Side-chain preferences of a minibinder against a MIP18 family-like protein

The starting design was a 76-residue minibinder that laid its first two helices across a surface made mostly of loops on a bacterial MIP18 family-like domain-containing protein. All structures and binding outcomes described here were predicted by computer, and none was measured.

Target sequence: MSEEASVTNRPVWKAESQDQAKADAVRDGLREIMDPEIGLSIIELGLVRDLEFQPDKTWLQMIMTTPFCPYGPALLEMTRRKAEEVSGAPTTIEMGMDMWDPSMMEEGAGAEWGLF

Starting design: SNAARRELVRRAWELFQRLAFEHAVRNGLMPEYRRNAHKDIVWFLSMMRDLKRARLDSDEAVLARVRERTIRYANQ

A model of the two together, with the target as the first chain:
């Protein structure tokens, strides 16, 4: 069981109870999508807040590290395309309401920065 | 513990954000624009790494240093 994962601030996606293997595949694919200033993926930063497999589409909820992220549009499009590629269905992204903070980062990523 | 360290990082970020907000208000700037810029995030992360490496005696000592360094940073 993922005891180490459960002690982190990692969001629990709806997709995990629907199809854990596919949810994991989407997560792994999204690790390729990097914030170029911070040098961490959108997954390591904790930006993907939820994922859900619906009958005719994949729904994904995402936030940004700042409201004026200059890379935002590119990150959103890359995220949409990758999720569509991996899930096999059209993907829509909704922006979440949460403000990002560094405690949302994955434990391993925070450790690289010396945080955790 | 890891949980304790994560909480310290969260408290430090909250303090950083509050001080940046107060500085912006005092100087008539757009607080949300300034406080959330990528450079401020990278600076905060680097500061926290330096403070962890300094092995300060307590969380309160860390937060006192965060306050001091943030004020200097904001005044630049």
């Amino acid at each position: 069981m993922s005891e180490e994962a459960s002690v982190t601030n990692r969001p629990v996606w709806k997709a995990e109870s629907q199809d854990q293997a596919k949810a994991d595949a989407v997560r792994d694919g999204l690790r390729e999508i990097m914030d170029p200033e911070i040098g961490l993926s959108i997954i390591e930063l904790g930006l993907v807040r939820d994922l859900e497999f619906q009958p005719d589409k994949t729904w994904l909820q995402m936030i940004m590290t700042t409201p004026f992220c200059p890379y935002g549009p590119a990150l959103l499009e890359m995220t949409r395309r990758k999720a569509e590629e991996v899930s096999g269905a059209p993907t829509t992204i909704e922006m979440g309401m949460d403000m990002w903070d560094p405690s949302m980062m994955e434990e391993g990523a925070g450790a690289e920065w010396g945080l955790f | 513990s890891n949980a304790a360290r994560r909480e310290l990082v969260r408290r430090a970020w909250e303090l950083f954000q509050r001080l940046a907000f107060e500085h912006a208000v005092r100087n008539g700037l757009m607080p949300e624009y300034r406080r959330n810029a990528h450079k401020d995030i990278v600076w905060f992360l680097s500061m926290m790494r330096d403070l962890k490496r300094a092995r300060l005696d307590s969380d309160e000592a860390v937060l006192a240093r965060v306050r001091e360094r943030t004020i200097r940073y904001a005044n630049q």

On helix 1 of the binder, Arg5 and Arg6 hydrogen-bonded to the target's backbone and lay against its terminal Phe116, while Val9 and Trp13 met the target's Pro102. On helix 2, His38 hydrogen-bonded to target Asp35, and the residues from Ile41 to Lys52 faced a largely hydrophobic patch that included target Ile38, Trp100, Trp113 and Leu115. Each step mutated the binder, beginning from the best design so far.

The first step was Arg6Met + Asn36Met + Ile41Gln. Arg6 had bonded to the backbone of target Ser103 and Met105 and touched Asn9 and Phe116, Asn36 had no steady partner, and Ile41 had rested on target Ile38 and Trp100. Predicted affinity was far lower, and no reliable pose emerged. Losing hydrogen bonds while making a hydrophobic contact polar may have weakened both helices' hold.

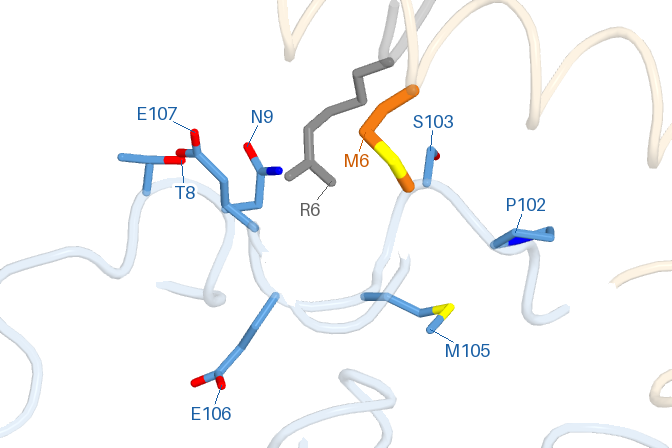
Arg6Met near target Asn9, Ser103 and Met105, with the old side chain in gray, the new one in orange and target residues in blue. Each close-up shows one of several predicted models, with close polar atoms joined by dashes; only those that persist from model to model count as bonds in the text.

Arg6Tyr + Asn36Val + Ser46Val replaced the same arginine and asparagine, along with a helix 2 serine that had grazed target Trp113. Predicted affinity was essentially unchanged. Tyr6 lacked the backbone bonds but lay against target Asn9, Ser103 and Phe116, while Val36 brushed target Thr66 and Val46 settled on Trp113. The added packing may have offset the missing bonds.

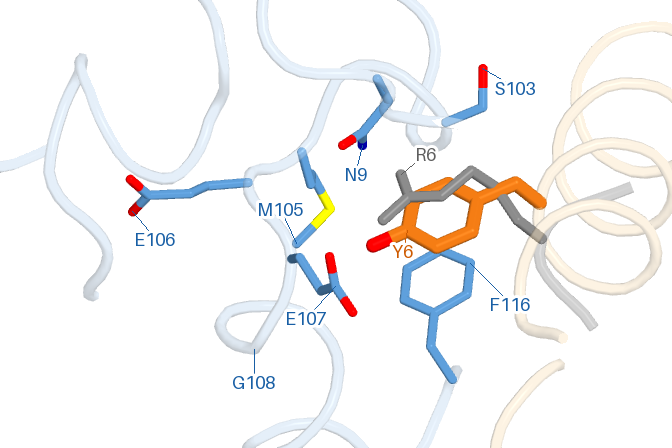
Arg6Tyr beside target Asn9, Ser103 and Phe116.

Met48Ala shortened a helix 2 side chain that had leaned on target Leu115. This made little difference to predicted affinity. Ala48 only skimmed target Trp113, Gly114 and Leu115, and binder Val42 gained a contact with target Ile38, so the methionine's bulk appeared dispensable.

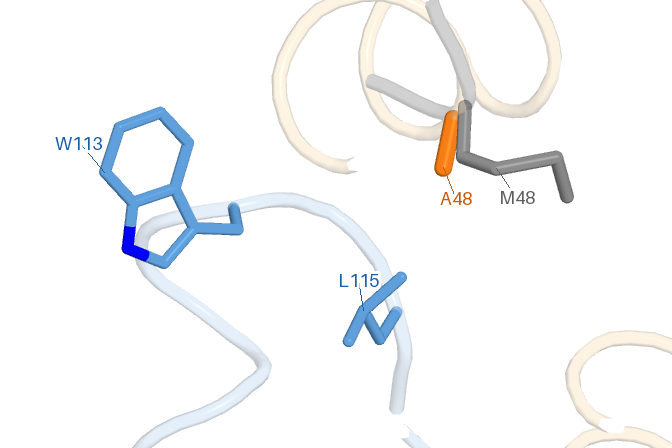
Met48Ala with target Trp113 and Leu115.

Next came Asn2Gln + Arg6Asn + Glu32Leu. Asn2, on helix 1, had hydrogen-bonded to target Glu107, Arg6 had held the target's backbone, and Glu32, on helix 2, had no lasting contact. Predicted affinity fell steeply, and the binder could not be placed with confidence. Asparagine may have been too short to replace Arg6, although the three effects were not separated.

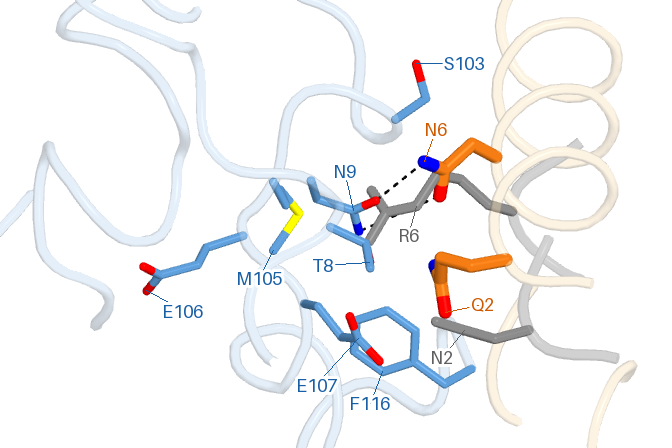
Arg6Asn and Asn2Gln near target Ser103, Met105 and Glu107.

Arg6Leu changed only the arginine that had bonded to target Ser103 and Met105. Predicted affinity was lower. Leu6 touched target Val7, Ser103 and Phe116 but lost Asn9 and both backbone bonds, and binder Val9 parted from target Phe116. A leucine side chain cannot donate hydrogen bonds, and its packing apparently did not make up the difference.

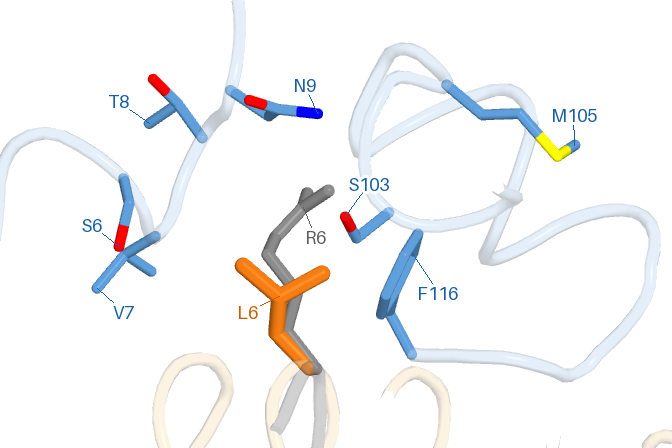
Arg6Leu among target Val7, Ser103 and Phe116.

Asn2His exchanged the residue paired with target Glu107. Predicted affinity held level. His2 kept both the hydrogen bond and the packing against that glutamate, suggesting that one polar donor could stand in for another.

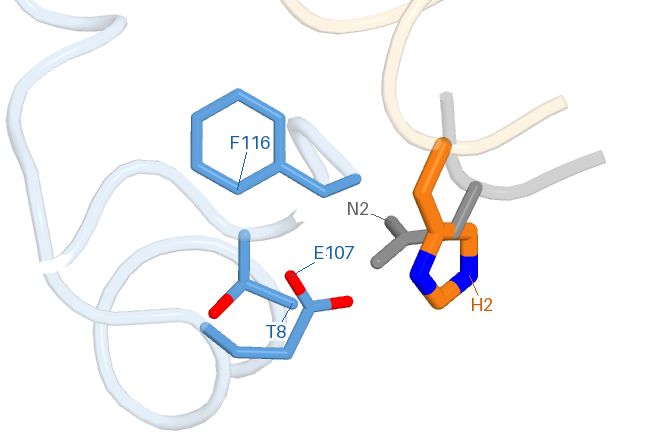
Asn2His next to target Thr8, Glu107 and Phe116.

Tyr33Glu put an acid on helix 2 in place of a ring that had no steady contact with the target. There was no appreciable change in predicted affinity. Glu33 also stayed clear of the interface, which probably explains the tolerance.

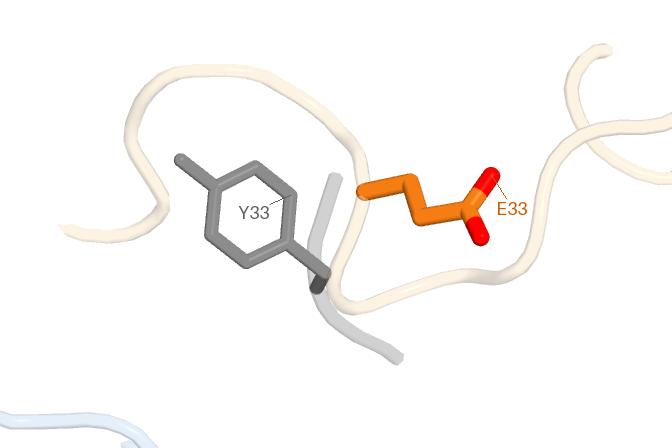
Tyr33Glu, with the old binder laid onto the new pose and no target residue near enough to draw.

Asn2Gln, now alone, lengthened the amide that had bonded to target Glu107. Predicted affinity remained about the same. Gln2 preserved the bond and also reached target Phe116. By inference, the earlier loss with Asn2Gln + Arg6Asn + Glu32Leu owed more to the other two mutations, or to the combination.

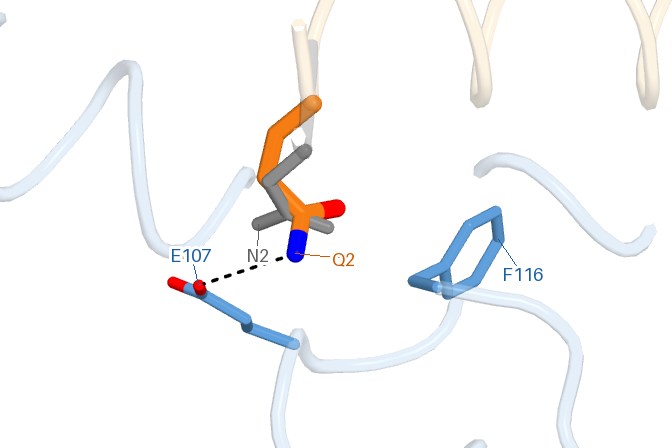
Asn2Gln with target Glu107 and Phe116.

Arg6Ser + Leu45Ile + Ser46Met altered the backbone-binding arginine, a helix 2 leucine seated on target Pro102, Trp113 and Leu115, and the serine at the edge of Trp113. Predicted affinity was comparable, but the pose shifted. Ser6 hydrogen-bonded to target Asn9, Ile45 met target Ile38, and Met46 found no steady partner. Binder Arg5 and Lys52 lost their backbone bonds, and Val9 traded target Phe116 for Trp113. Binder Ala37 reached target Phe68 and His38 bonded to target Glu37, so a different set of contacts seems to have compensated.

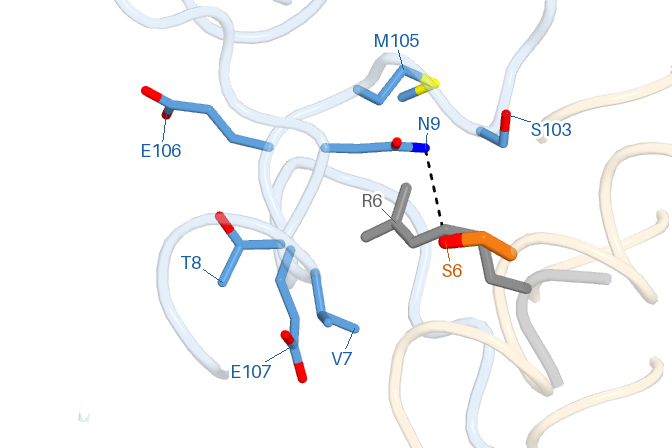
Arg6Ser near target Asn9, Ser103 and Met105.

Arg5Phe, still made on the starting design, replaced an arginine that had bonded to the backbone of target Leu115 and lain along Leu115 and Phe116. Predicted affinity was higher, and this became the best design so far. Phe5 packed against the same pair without the hydrogen bond. Binder Lys52 moved its backbone bond from target Phe116 to Leu115, and binder Leu45 lost touch with Leu115. An aromatic ring probably suited these two hydrophobic residues better than a flexible, charged chain.

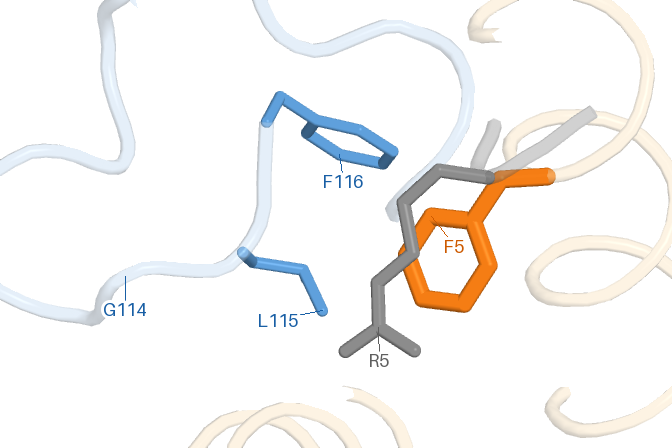
Arg5Phe beside target Gly114, Leu115 and Phe116.

With Phe5 carried forward, the next step was Arg10Lys + Arg34Gly + Phe44Leu. Arg10, on helix 1, had brushed target Asp101 and Ser103, while on helix 2 Arg34 had rested on target Phe68 and Phe44 on target Pro102. Predicted affinity dropped. Lys10 touched Asp101 and binder Leu45 regained target Leu115, but Gly34 scarcely reached Phe68 and Leu44 had no steady contact. The lost packing, or glycine's tendency to loosen a helix, could account for the decline.

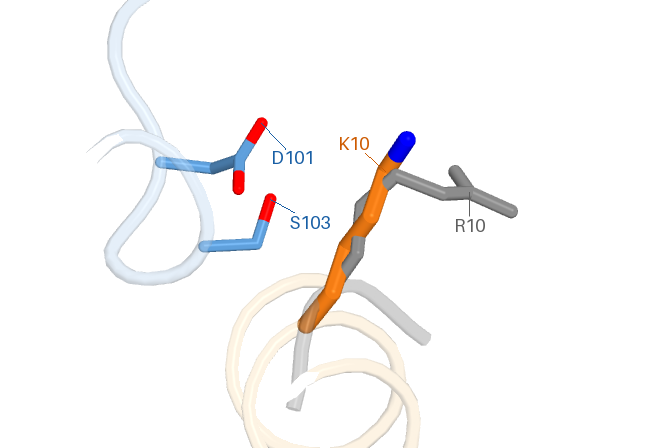
Arg10Lys with target Asp101 and Ser103.

Ala3Ile enlarged a helix 1 residue that had just reached target Val7. Predicted affinity hardly moved. Ile3 packed more fully against the valine, but this peripheral contact seemed to count for little.

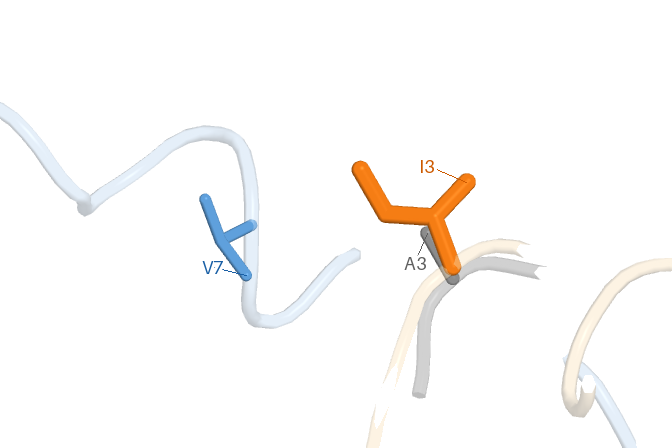
Ala3Ile next to target Val7.

Val42Tyr + Met48Glu + Lys52Tyr changed three helix 2 positions. Val42 had lain on target Trp113, Met48 had grazed target Leu115, and Lys52 had both touched Leu115 and bonded to its backbone. The variant had lower predicted affinity. Tyr42 stayed on Trp113, Glu48 pressed against Leu115, and Tyr52 met target Gly114 without a hydrogen bond. Losing that bond and placing a charge against leucine may have outweighed new contacts from binder Ala37 and Ile41 to target Phe68 and Thr66, respectively.

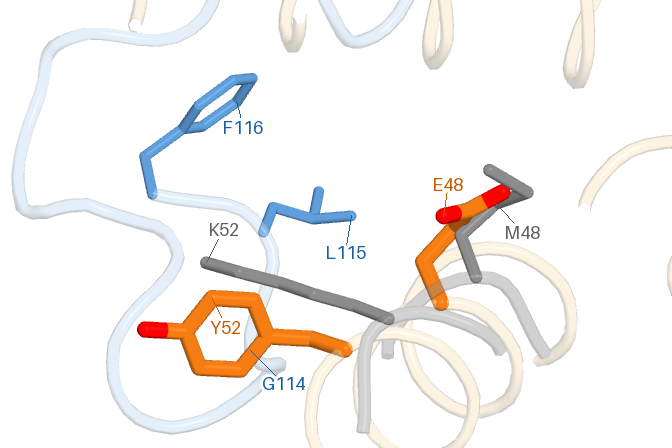
Lys52Tyr and Met48Glu near target Gly114, Leu115 and Phe116.

Arg34Ala + Ile41Ser + Phe44Ser put small residues where Arg34 had met target Phe68, Ile41 target Ile38 and Trp100, and Phe44 target Pro102. Predicted affinity was much lower, with no dependable pose to inspect. Helix 2 had presumably given up too much of its hydrophobic face.

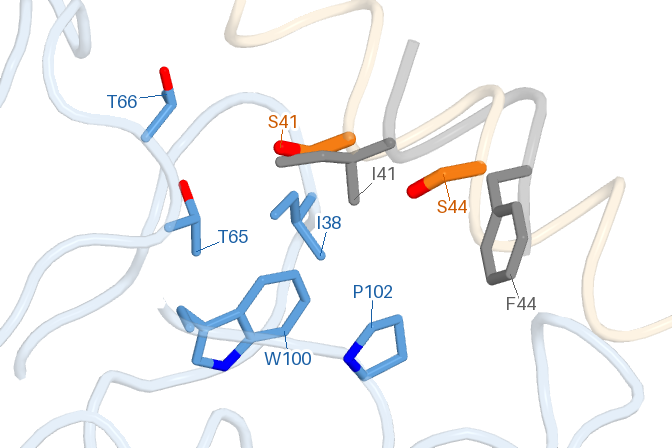
Ile41Ser and Phe44Ser with target Ile38, Trp100 and Pro102.

Ala37Ser + Met48Ile + Lys52Arg replaced a helix 2 alanine that had sat on target Thr66, together with the two residues beside target Leu115. Predicted affinity declined. Ser37 lost its contact, yet Ile48 packed against Leu115 and Arg52 kept the backbone bond, though not the lysine's packing. Binder Arg10, Asn36 and Leu45 even gained partners, so the contacts did not clearly explain the result.

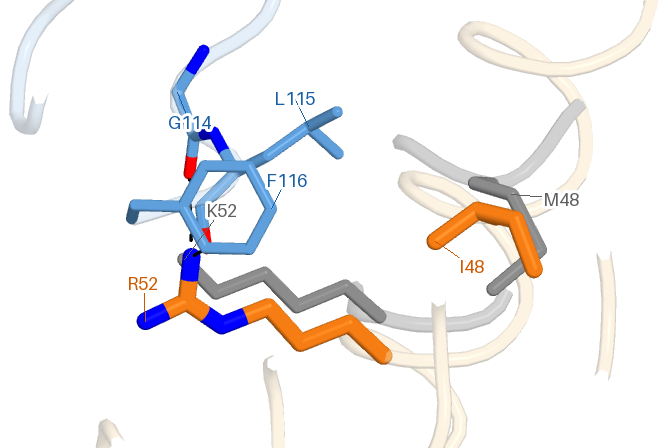
Lys52Arg and Met48Ile beside target Gly114, Leu115 and Phe116.

Val9Tyr + Arg10Phe + Val42Phe introduced three aromatic rings. Val9 had sat against target Pro102 and Phe116, Arg10 had skimmed target Asp101 and Ser103, and Val42 had touched target Trp113. A large fall in predicted affinity followed, and the pose was uncertain. Crowding where a small valine had fitted is plausible, but no single mutation could be blamed.

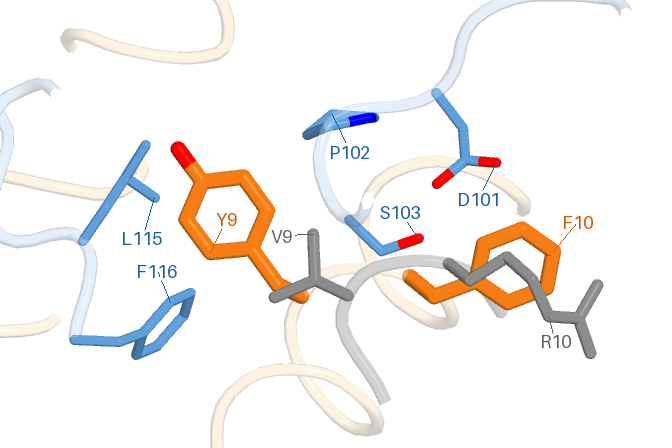
Val9Tyr and Arg10Phe near target Asp101, Pro102 and Phe116.

Phe5Trp + Glu7Asp + Trp13Phe was confined to helix 1. Phe5 had lain on target Leu115 and Phe116, Glu7 had no steady partner, and Trp13 had covered target Trp100, Asp101 and Pro102. Predicted affinity was far higher, and all three mutations were kept. Trp5 retained the packing and added a hydrogen bond to the Leu115 backbone, Phe13 covered the same three residues, and Asp7 remained free. Binder Arg10, Ala37 and His38 gained contacts with target Asp101, Phe68 and Thr66, respectively, while Ile41 left target Ile38. Tryptophan may have united the aromatic surface of phenylalanine with the hydrogen-bonding ability of arginine, although its contribution was not isolated.

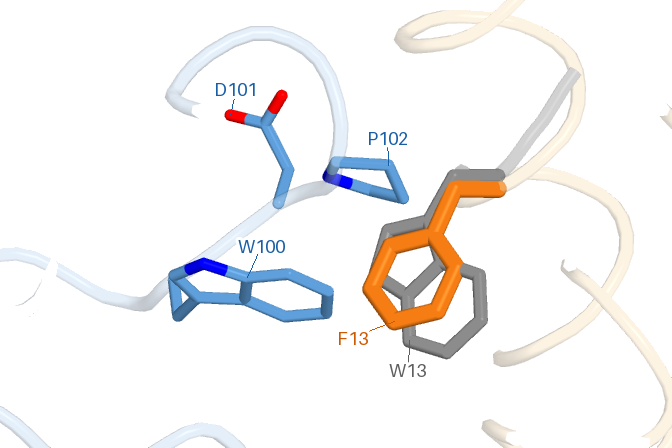
Trp13Phe against target Trp100, Asp101 and Pro102.

This variant was the best overall. It differed from the starting design by Arg5Trp + Glu7Asp + Trp13Phe, with far higher predicted affinity and a confidently modelled interface.

Final design: SNAAWRDLVRRAFELFQRLAFEHAVRNGLMPEYRRNAHKDIVWFLSMMRDLKRARLDSDEAVLARVRERTIRYANQ

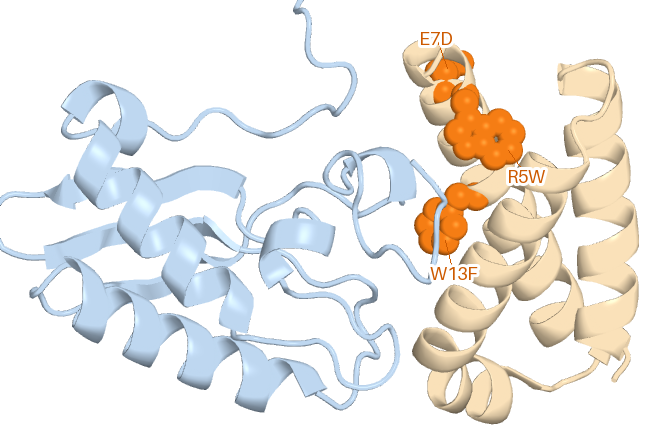
The whole final complex, with the target in pale blue, the binder in pale orange and the side chains that differ from the start as orange spheres.

Taken together, the predictions favored an aromatic residue at binder position 5 against target Leu115 and Phe116, with tryptophan also able to bond to the backbone. The best design completed helix 1 with Arg6 bonded to the backbone of target Ser103 and Met105, a compact Val9, and Phe13 over target Trp100 to Pro102. Leucine at position 6 was disfavored, whereas tyrosine and serine, which both kept contact with target Asn9, were tolerated alongside other mutations.

On helix 2, the favored arrangement kept hydrophobic Ile41, Val42, Phe44 and Leu45 against target Ile38, Trp100, Pro102 and Trp113. Around them, binder Arg34 and Ala37 met target Phe68, His38 and Lys39 engaged the target's acidic Asp35 and Glu37 region, and Arg49 and Lys52 bonded to the backbone of its tail. Binder positions 2, 3, 33 and 48 accepted the single mutations tried. On the less direct evidence of combined mutations, the predictions argued against polar residues at 41, smaller ones at 34 and 44, and bulky rings at 9, 10 and 42.